The starting design is a 66-residue minibinder modelled against a NUDIX hydrolase from Paenibacillaceae. Its third helix lies across the target's strands and adjoining loops, while its first helix rests on neighbouring loops.

Target sequence: MKYRDINNQKYHVLARGVILSDGNLLVAHCKGMDNTFLPGGHVEFKEGMRTTLSREIKEEFGQESIVGEYIGCVEADFELPTTYHQELNHLFRVELPHIDHSINPESQENHLEFYWIRMNDMEQHNLQPYPVREVIQRYFNKEEGPFWESTFEDR

Starting binder: DDDDDEAEINQLERVLSALAESNDEKVAKKAKRLLKKLRKLAKSGKLSKEDLQVFEAFVFYYARYR

Predicted structure:
């Protein structure tokens, strides 16, 4: 990667929604990318994570939501050609009182689409960051939390 | 790394094309300008590190976080 500058580094703190319906998970997809991700976004100053998540969900696909229990944290990193990124993803259970897996929510942002995937297909749909897949599966299986997973091997 | 550069440019172009259709008029207008610039610089082989940072910053925010 001849364009990469490792000194250009950024940290992100994010709230992500785990939205489950009958063994299906709601994911976001940015058109043109080959990955999916969980709905949500950056935690803003002076805004708690549950409020952040409720706000982001309404902005992204116009739905009222109930932000429930804390599931855990996924620590992740990745490299782009000229930047390095590190993330703390805080995962919460989220309920959508008015829709289920039979209806894909209509996106409020043209570059995004939202759809349901089966839990067994998270890898097939390239859900990122990848440690969320294990955390979501363990949560769905009723394992005792909270969970913590990471892309760092030395954790 | 020529393959990595081509793959990155193709991905940036795809996402900028989607953002050019944004309901947010300011986002769409900026995405259209960046898309034209990316295509011109990539075709000419004059794509600098500074140019990539601009494309990445704009695309990445919408592709991962919004």
């Amino acid at each position: 990667m001849k364009y990469r500058d490792i000194n250009n580094q950024k940290y992100h703190v994010l709230a992500r929604g785990v939205i489950l319906s009958d063994g299906n998970l709601l994911v976001a997809h940015c058109k043109g990318m080959d990955n999916t991700f969980l709905p949500g976004g950056h935690v803003e100053f002076k805004e708690g994570m549950r409020t952040t998540l409720s706000r982001e969900i309404k902005e992204e696909f116009g739905q009222e939501s109930i932000v429930g229990e804390y599931i855990g944290c996924v620590e992740a990193d990745f490299e782009l050609p000229t930047t390095y990124h590190q993330e703390l993803n805080h995962l919460f259970r989220v309920e959508l009182p008015h829709i289920d897996h039979s209806i894909n929510p209509e996106s409020q942002e043209n570059h995004l689409e939202f759809y349901w995937i089966r839990m067994n297909d998270m890898e097939q749909h390239n859900l990122q960051p990848y440690p969320v897949r294990e955390v979501i599966q363990r949560y769905f299986n009723k394992e005792e939390g909270p969970f913590w997973e990471s892309t760092f091997e030395d954790r | 790394d020529d393959d990595d550069d081509e793959a990155e440019i193709n991905q940036l172009e795809r996402v900028l094309s989607a953002l050019a259709e944004s309901n947010d008029e300011k986002v769409a207008k900026k995405a259209k300008r960046l898309l034209k610039k990316l295509r011109k610089l990539a075709k000419s082989g004059k794509l600098s590190k500074e140019d990539l940072q601009v494309f990445e910053a704009f695309v990445f925010y919408y592709a991962r976080y919004r």

On binder helix 1, V15 sits against the target's G32 and M33, and L19 against its H111. On helix 3, F60 covers target F78, L80 and H85, while R64 and Y65 both reach target E87. All structures and binding outcomes here are computed predictions, with no measurements behind them.

## L52H+R66K

Does L52H+R66K push affinity up or down? Neither way, by the prediction. On helix 3, H52 gives up the leucine's packing against target Y3 and T82. At the binder's tail, K66 keeps a salt bridge to target E56 but loses those to E59 and E109. These contacts appear dispensable, and the starting design remains the current lead.

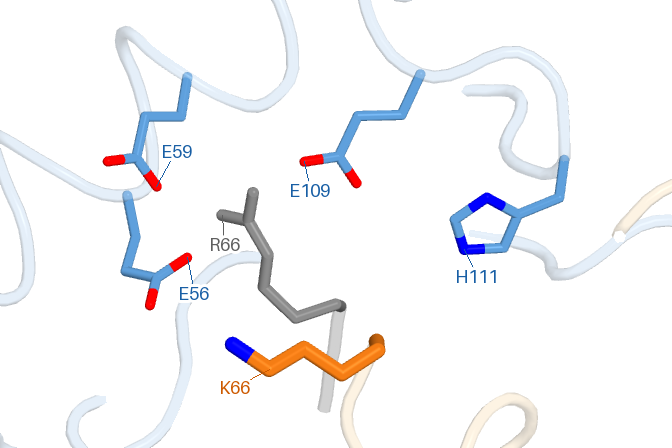
R66K beside target E56, E59, E109 and H111, with the old side chain gray, the new one orange and target residues blue. In every panel, a dashed line is a polar contact in that particular model; some don't hold up in repeat predictions, and the text doesn't count them.

## D2H+E8Q

Is binding tighter, looser or the same with D2H+E8Q? It is predicted to be about the same. On helix 1, position 2 makes no lasting contact either way, and Q8 only grazes target P81, where glutamate had packed. Neither substitution is kept.

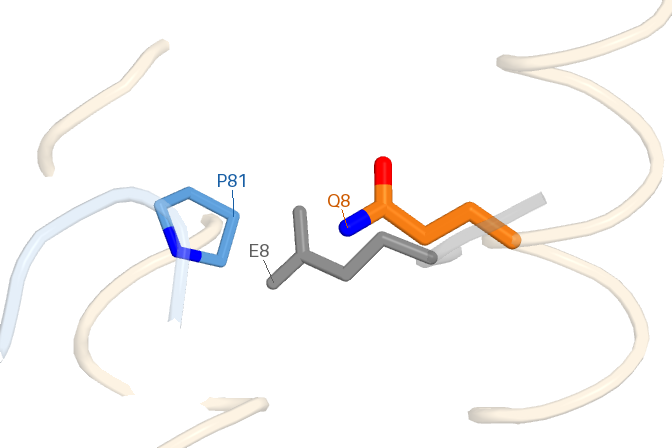
E8Q beside target P81.

## S22T+K49R

If only improved binders are worth making, does S22T+K49R qualify? It doesn't; predicted binding is flat. Binder loop residue T22 gains a hydrogen bond to target H111, while R49 on helix 3 loses the lysine's salt bridge to target D5. Gains and losses may cancel, and the lead stands.

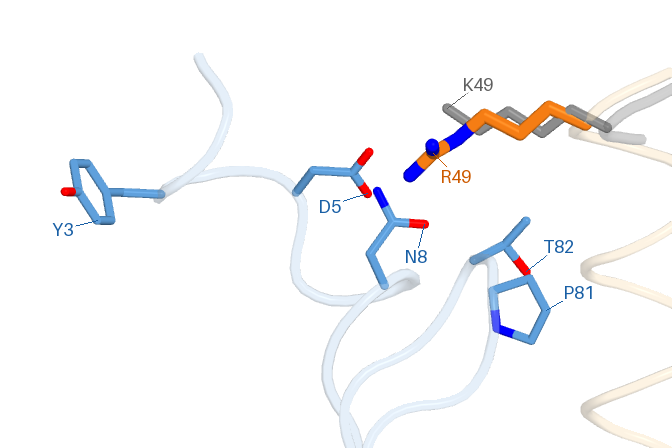
K49R with target D5, N8, P81 and T82.

## D5E+E56M

Does D5E+E56M tend to improve binding or spoil it? It improves predicted binding greatly, and becomes the current lead. On helix 3, the binder's E56 had touched target P81 and hydrogen-bonded to T82; methionine instead lies against L80 and P81. Nearby, binder K49 and Q53 settle onto target P81, and Q53 bonds to the T82 backbone.

A flexible nonpolar side chain plausibly suits this leucine and proline patch better than a carboxylate, which is costly to strip of water. But D5E on helix 1 also removes a salt bridge to target K2, so the credit belongs to the pair.

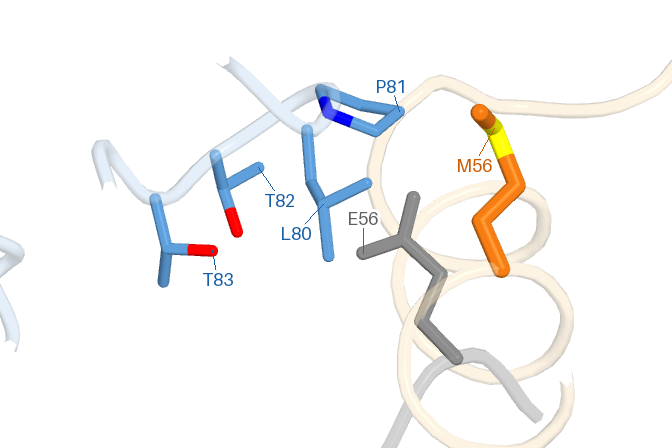
E56M beside target L80, P81, T82 and T83.

## N23F+R64Y

Which way does N23F+R64Y move affinity? Down, in the prediction, so the lead is unchanged. In the binder's loop, F23 lies against target Q108, E109 and N110 but forfeits asparagine's hydrogen bonds to that backbone. On helix 3, Y64 gains packing against target F37 and P129, but leaves F78 and trades the E87 salt bridge for a hydrogen bond. Added aromatic surface may not repay the lost polar pairings.

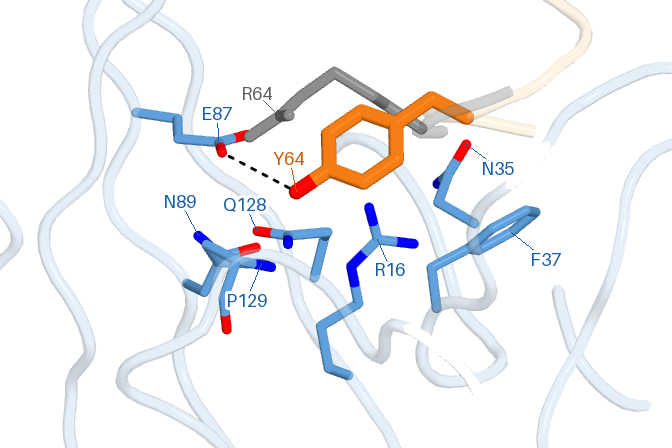
R64Y among target R16, F37, E87 and P129.

## L19T+N23T

What is the verdict on L19T+N23T: tighter, looser or the same? Far looser, as computed, and the variant is dropped. In the lead, binder L19 rests on target H111 and N23 bonds to the backbone of target Q108 and N110. The variant cannot be placed reliably, so its contacts are unknown, though a weakened hold on this loop is a reasonable guess.

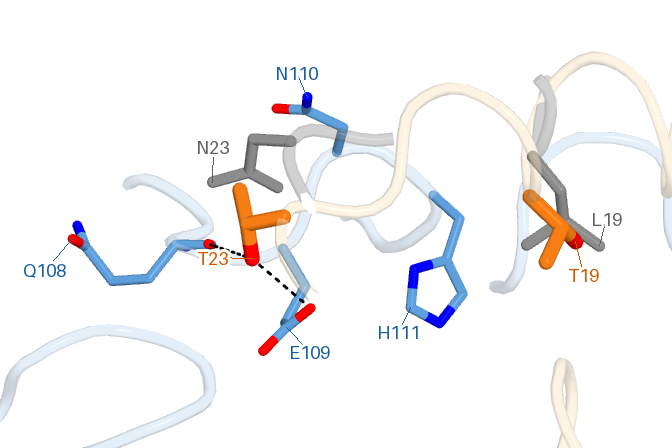
L19T+N23T with target Q108, E109, N110 and H111.

## N10A+A57E

On a budget reserved for better binders, does N10A+A57E qualify? It does; predicted binding rises, and this is the new lead. On helix 3, alanine had scarcely reached target L80. E57 packs against L80, T82 and T83 and hydrogen-bonds to both threonines, whose hydroxyls and backbone amides are natural partners for a carboxylate.

The binder also shifts, bringing its A18 onto target H111, F60 onto M33 and Y61 onto H85. Position 10 on helix 1 has no stable contact, so E57 is the likelier cause, though it is not tested alone.

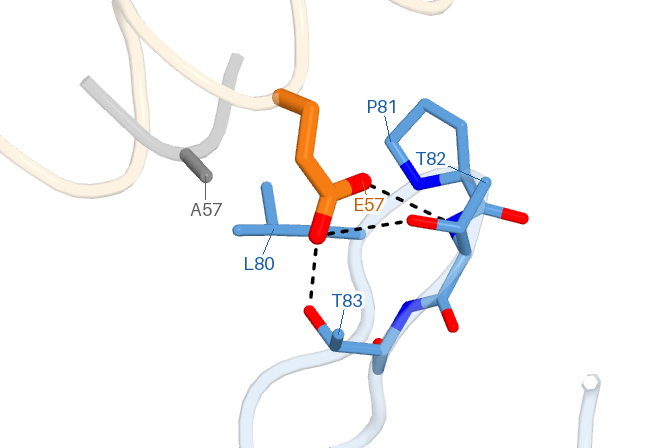
A57E beside target L80, P81, T82 and T83.

## Y62N+R66N

Would Y62N+R66N help or harm binding? It is predicted to help, and both substitutions join the lead. Position 62 on helix 3 has no persistent contact before or after, and the binder's terminal N66 keeps the backbone hydrogen bond to target H111. Binder N23 even loses its bond to the backbone of target N110. The contacts do not explain this gain.

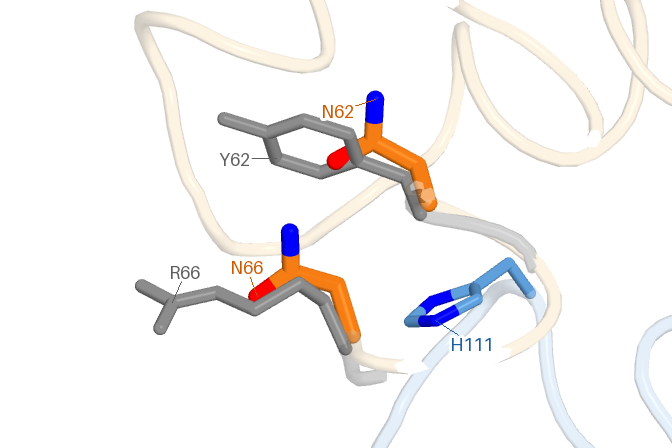
Y62N+R66N with target H111.

## S22A+S48T

Does affinity rise or fall with S22A+S48T? Neither, the prediction suggests, and the lead holds. Both sites are in binder loops: A22 rests on target H111, which serine only brushed, while position 48 stays free of lasting contact.

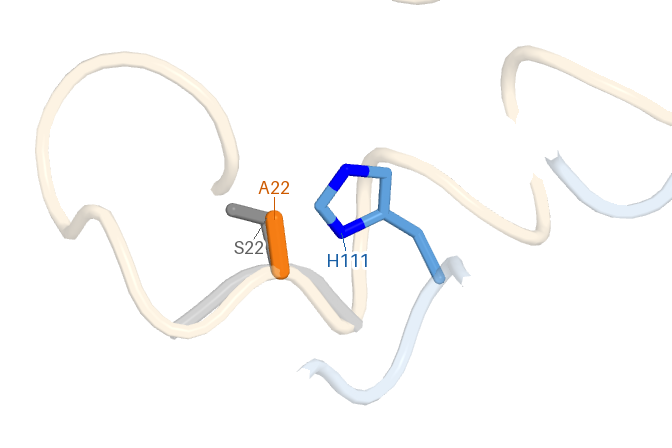
S22A beside target H111.

## R14N+N23Y

Tighter, looser or unchanged with R14N+N23Y? Looser, as modelled, so it is set aside. Position 14 on helix 1 skims target K31 and G32 either way. Binder Y23 adds packing along target Q108 to N110 and still bonds to N110, but loses the Q108 backbone bond. As with phenylalanine, a ring may be a poor exchange for asparagine's compact amide, although neither was tried alone.

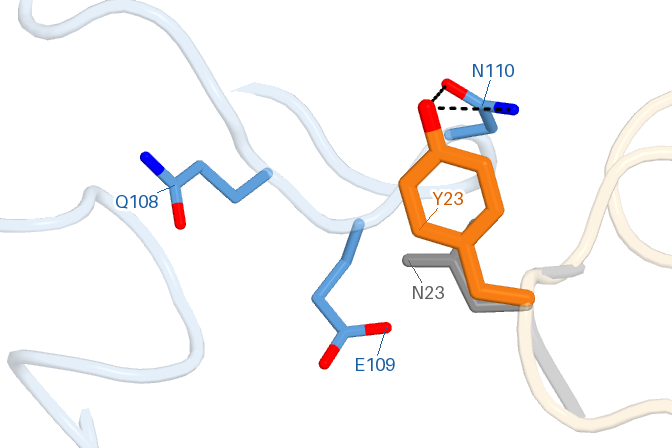
N23Y with target Q108, E109 and N110.

## S48T+Q53M

Does S48T+Q53M earn a place if only gains count? No; expected binding is level. Binder T48 finds no stable partner, and M53 on helix 3 covers target P81 as glutamine did. A new contact between binder Y61 and target L80 brings no evident benefit.

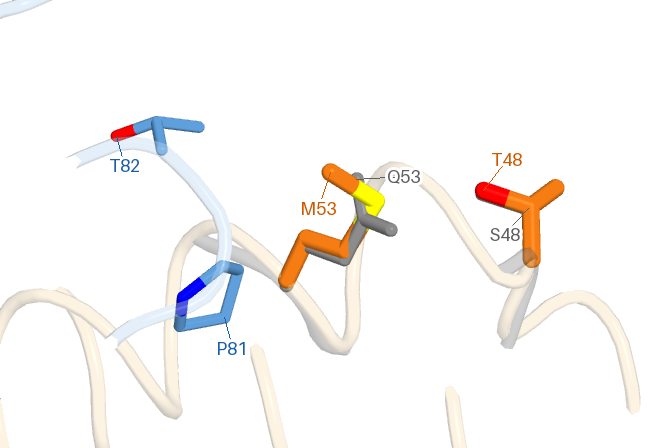
S48T+Q53M with target P81 and T82.

## S22A+Q53M

Is S22A+Q53M likely to improve or spoil binding? It seems to do neither in the prediction. Binder A22 meets target H111 and binder M53 meets P81, as in their earlier variants. Combining them leaves the lead in place.

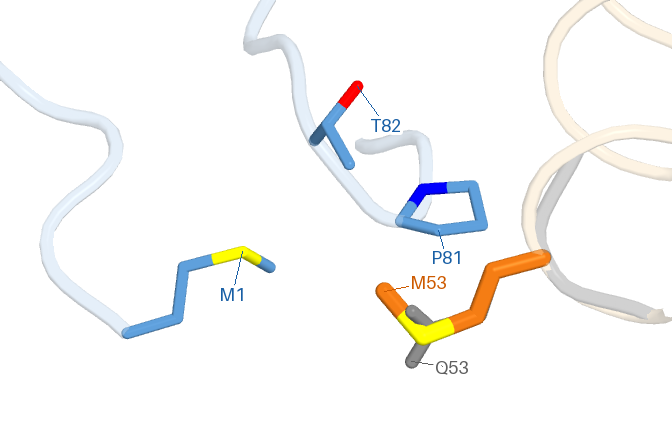
Q53M with target M1, P81 and T82.

## A63G+R64A

Does A63G+R64A send affinity up or down? Sharply down, by the prediction, and it is discarded. On helix 3, G63 loses alanine's packing against target C30 and M33, and A64 loses both the F78 contact and the E87 salt bridge. The binder shifts, and its E57 lets go of target T82. Glycine may also destabilize the helix, but the two substitutions' effects cannot be separated.

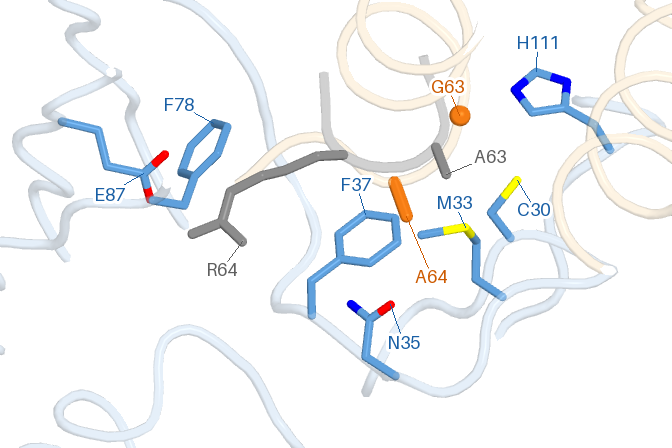
A63G+R64A among target C30, M33, F37, F78 and E87.

## R39K+Q53K

And the verdict on R39K+Q53K: tighter, looser or the same? The same, as computed, so neither is kept. Position 39 on helix 2 has no settled contact, and binder K53 still lies on target P81. Glutamine, methionine and lysine may all serve because each offers the proline an aliphatic stem.

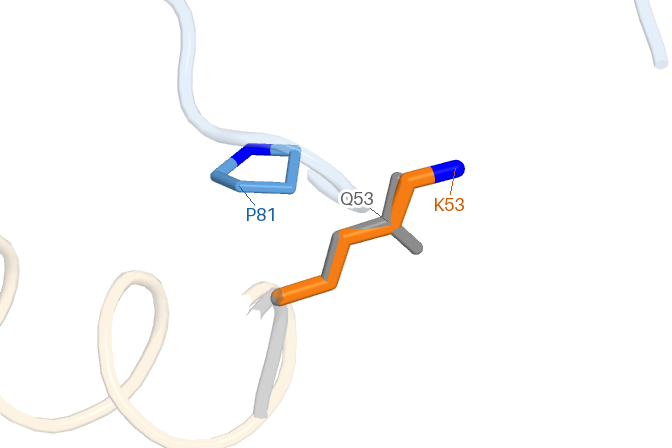
Q53K beside target P81.

## E57A+N66R

Would E57A+N66R make a shortlist of improved binders? It wouldn't; predicted binding falls steeply. Binder A57 loses the hydrogen bonds to target T82 and T83, and R66 loses the backbone bond to target H111. Binder R64 also comes away from target F78 and E87. Each substitution undoes part of an earlier gain, so both may contribute.

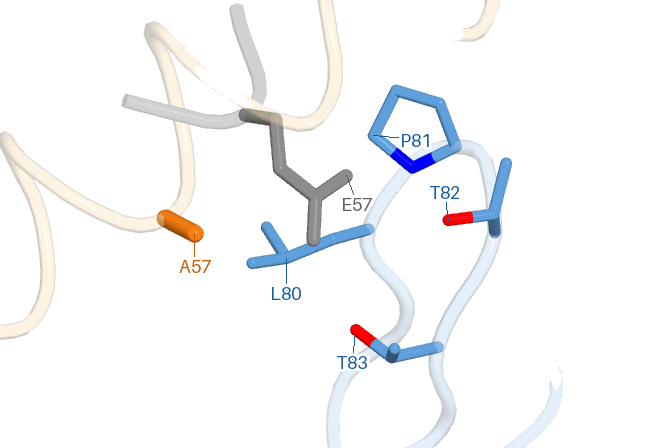
E57A beside target L80, P81, T82 and T83.

## L19S+E57H

Does L19S+E57H strengthen or weaken binding? It is predicted to weaken it greatly, and the lead stays. On helix 1, S19 hardly reaches target H111. On helix 3, H57 keeps contact with target L80 but none of glutamate's bonds to the threonines. Loosening two separate footholds at once probably accounts for the drop.

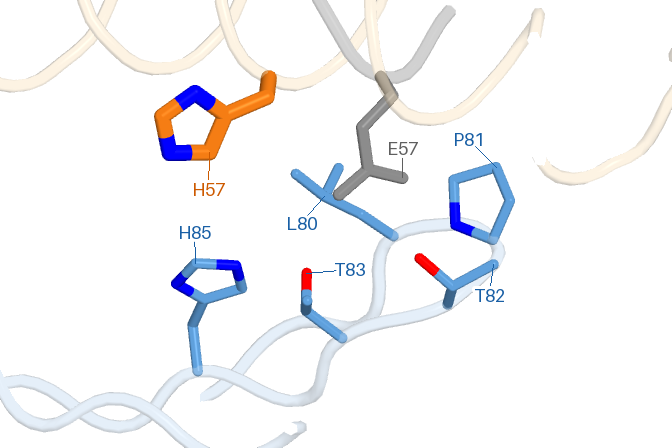
E57H with target L80, T82, T83 and H85.

## What this target wants

The best design is D5E+N10A+E56M+A57E+Y62N+R66N. It has a confidently modelled interface and is predicted to bind far better than the start.

Final binder: DDDDEEAEIAQLERVLSALAESNDEKVAKKAKRLLKKLRKLAKSGKLSKEDLQVFMEFVFYNARYN

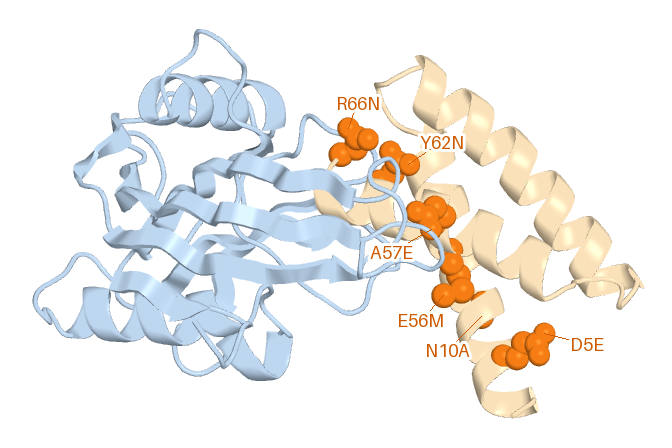
The final complex, with the target pale blue, the binder pale orange and side chains that differ from the start as orange spheres.

Substitutions always came in pairs, so preferences at single positions are inferences. Along the target's L80 to T83 loop, the predictions favor a nonpolar side chain at binder position 56 against the proline, and glutamate at 57 to pair with the threonines. Further along helix 3, they favor keeping a small alanine at 63 against target C30 and M33, and arginine at 64 for target F78 and E87. The binder's aromatic F60, Y61 and Y65 also line the interface, though they were never varied.

At the target's Q108 to H111 loop, the predictions favor a hydrophobic leucine at binder position 19 and a hydrogen-bonding asparagine at 23. Binder positions 22, 48 and 53 tolerate the changes tried. The changes to avoid are small polar residues at 19, rings or threonine at 23, alanine or histidine at 57, and giving up the alanine and arginine pairing at 63 and 64.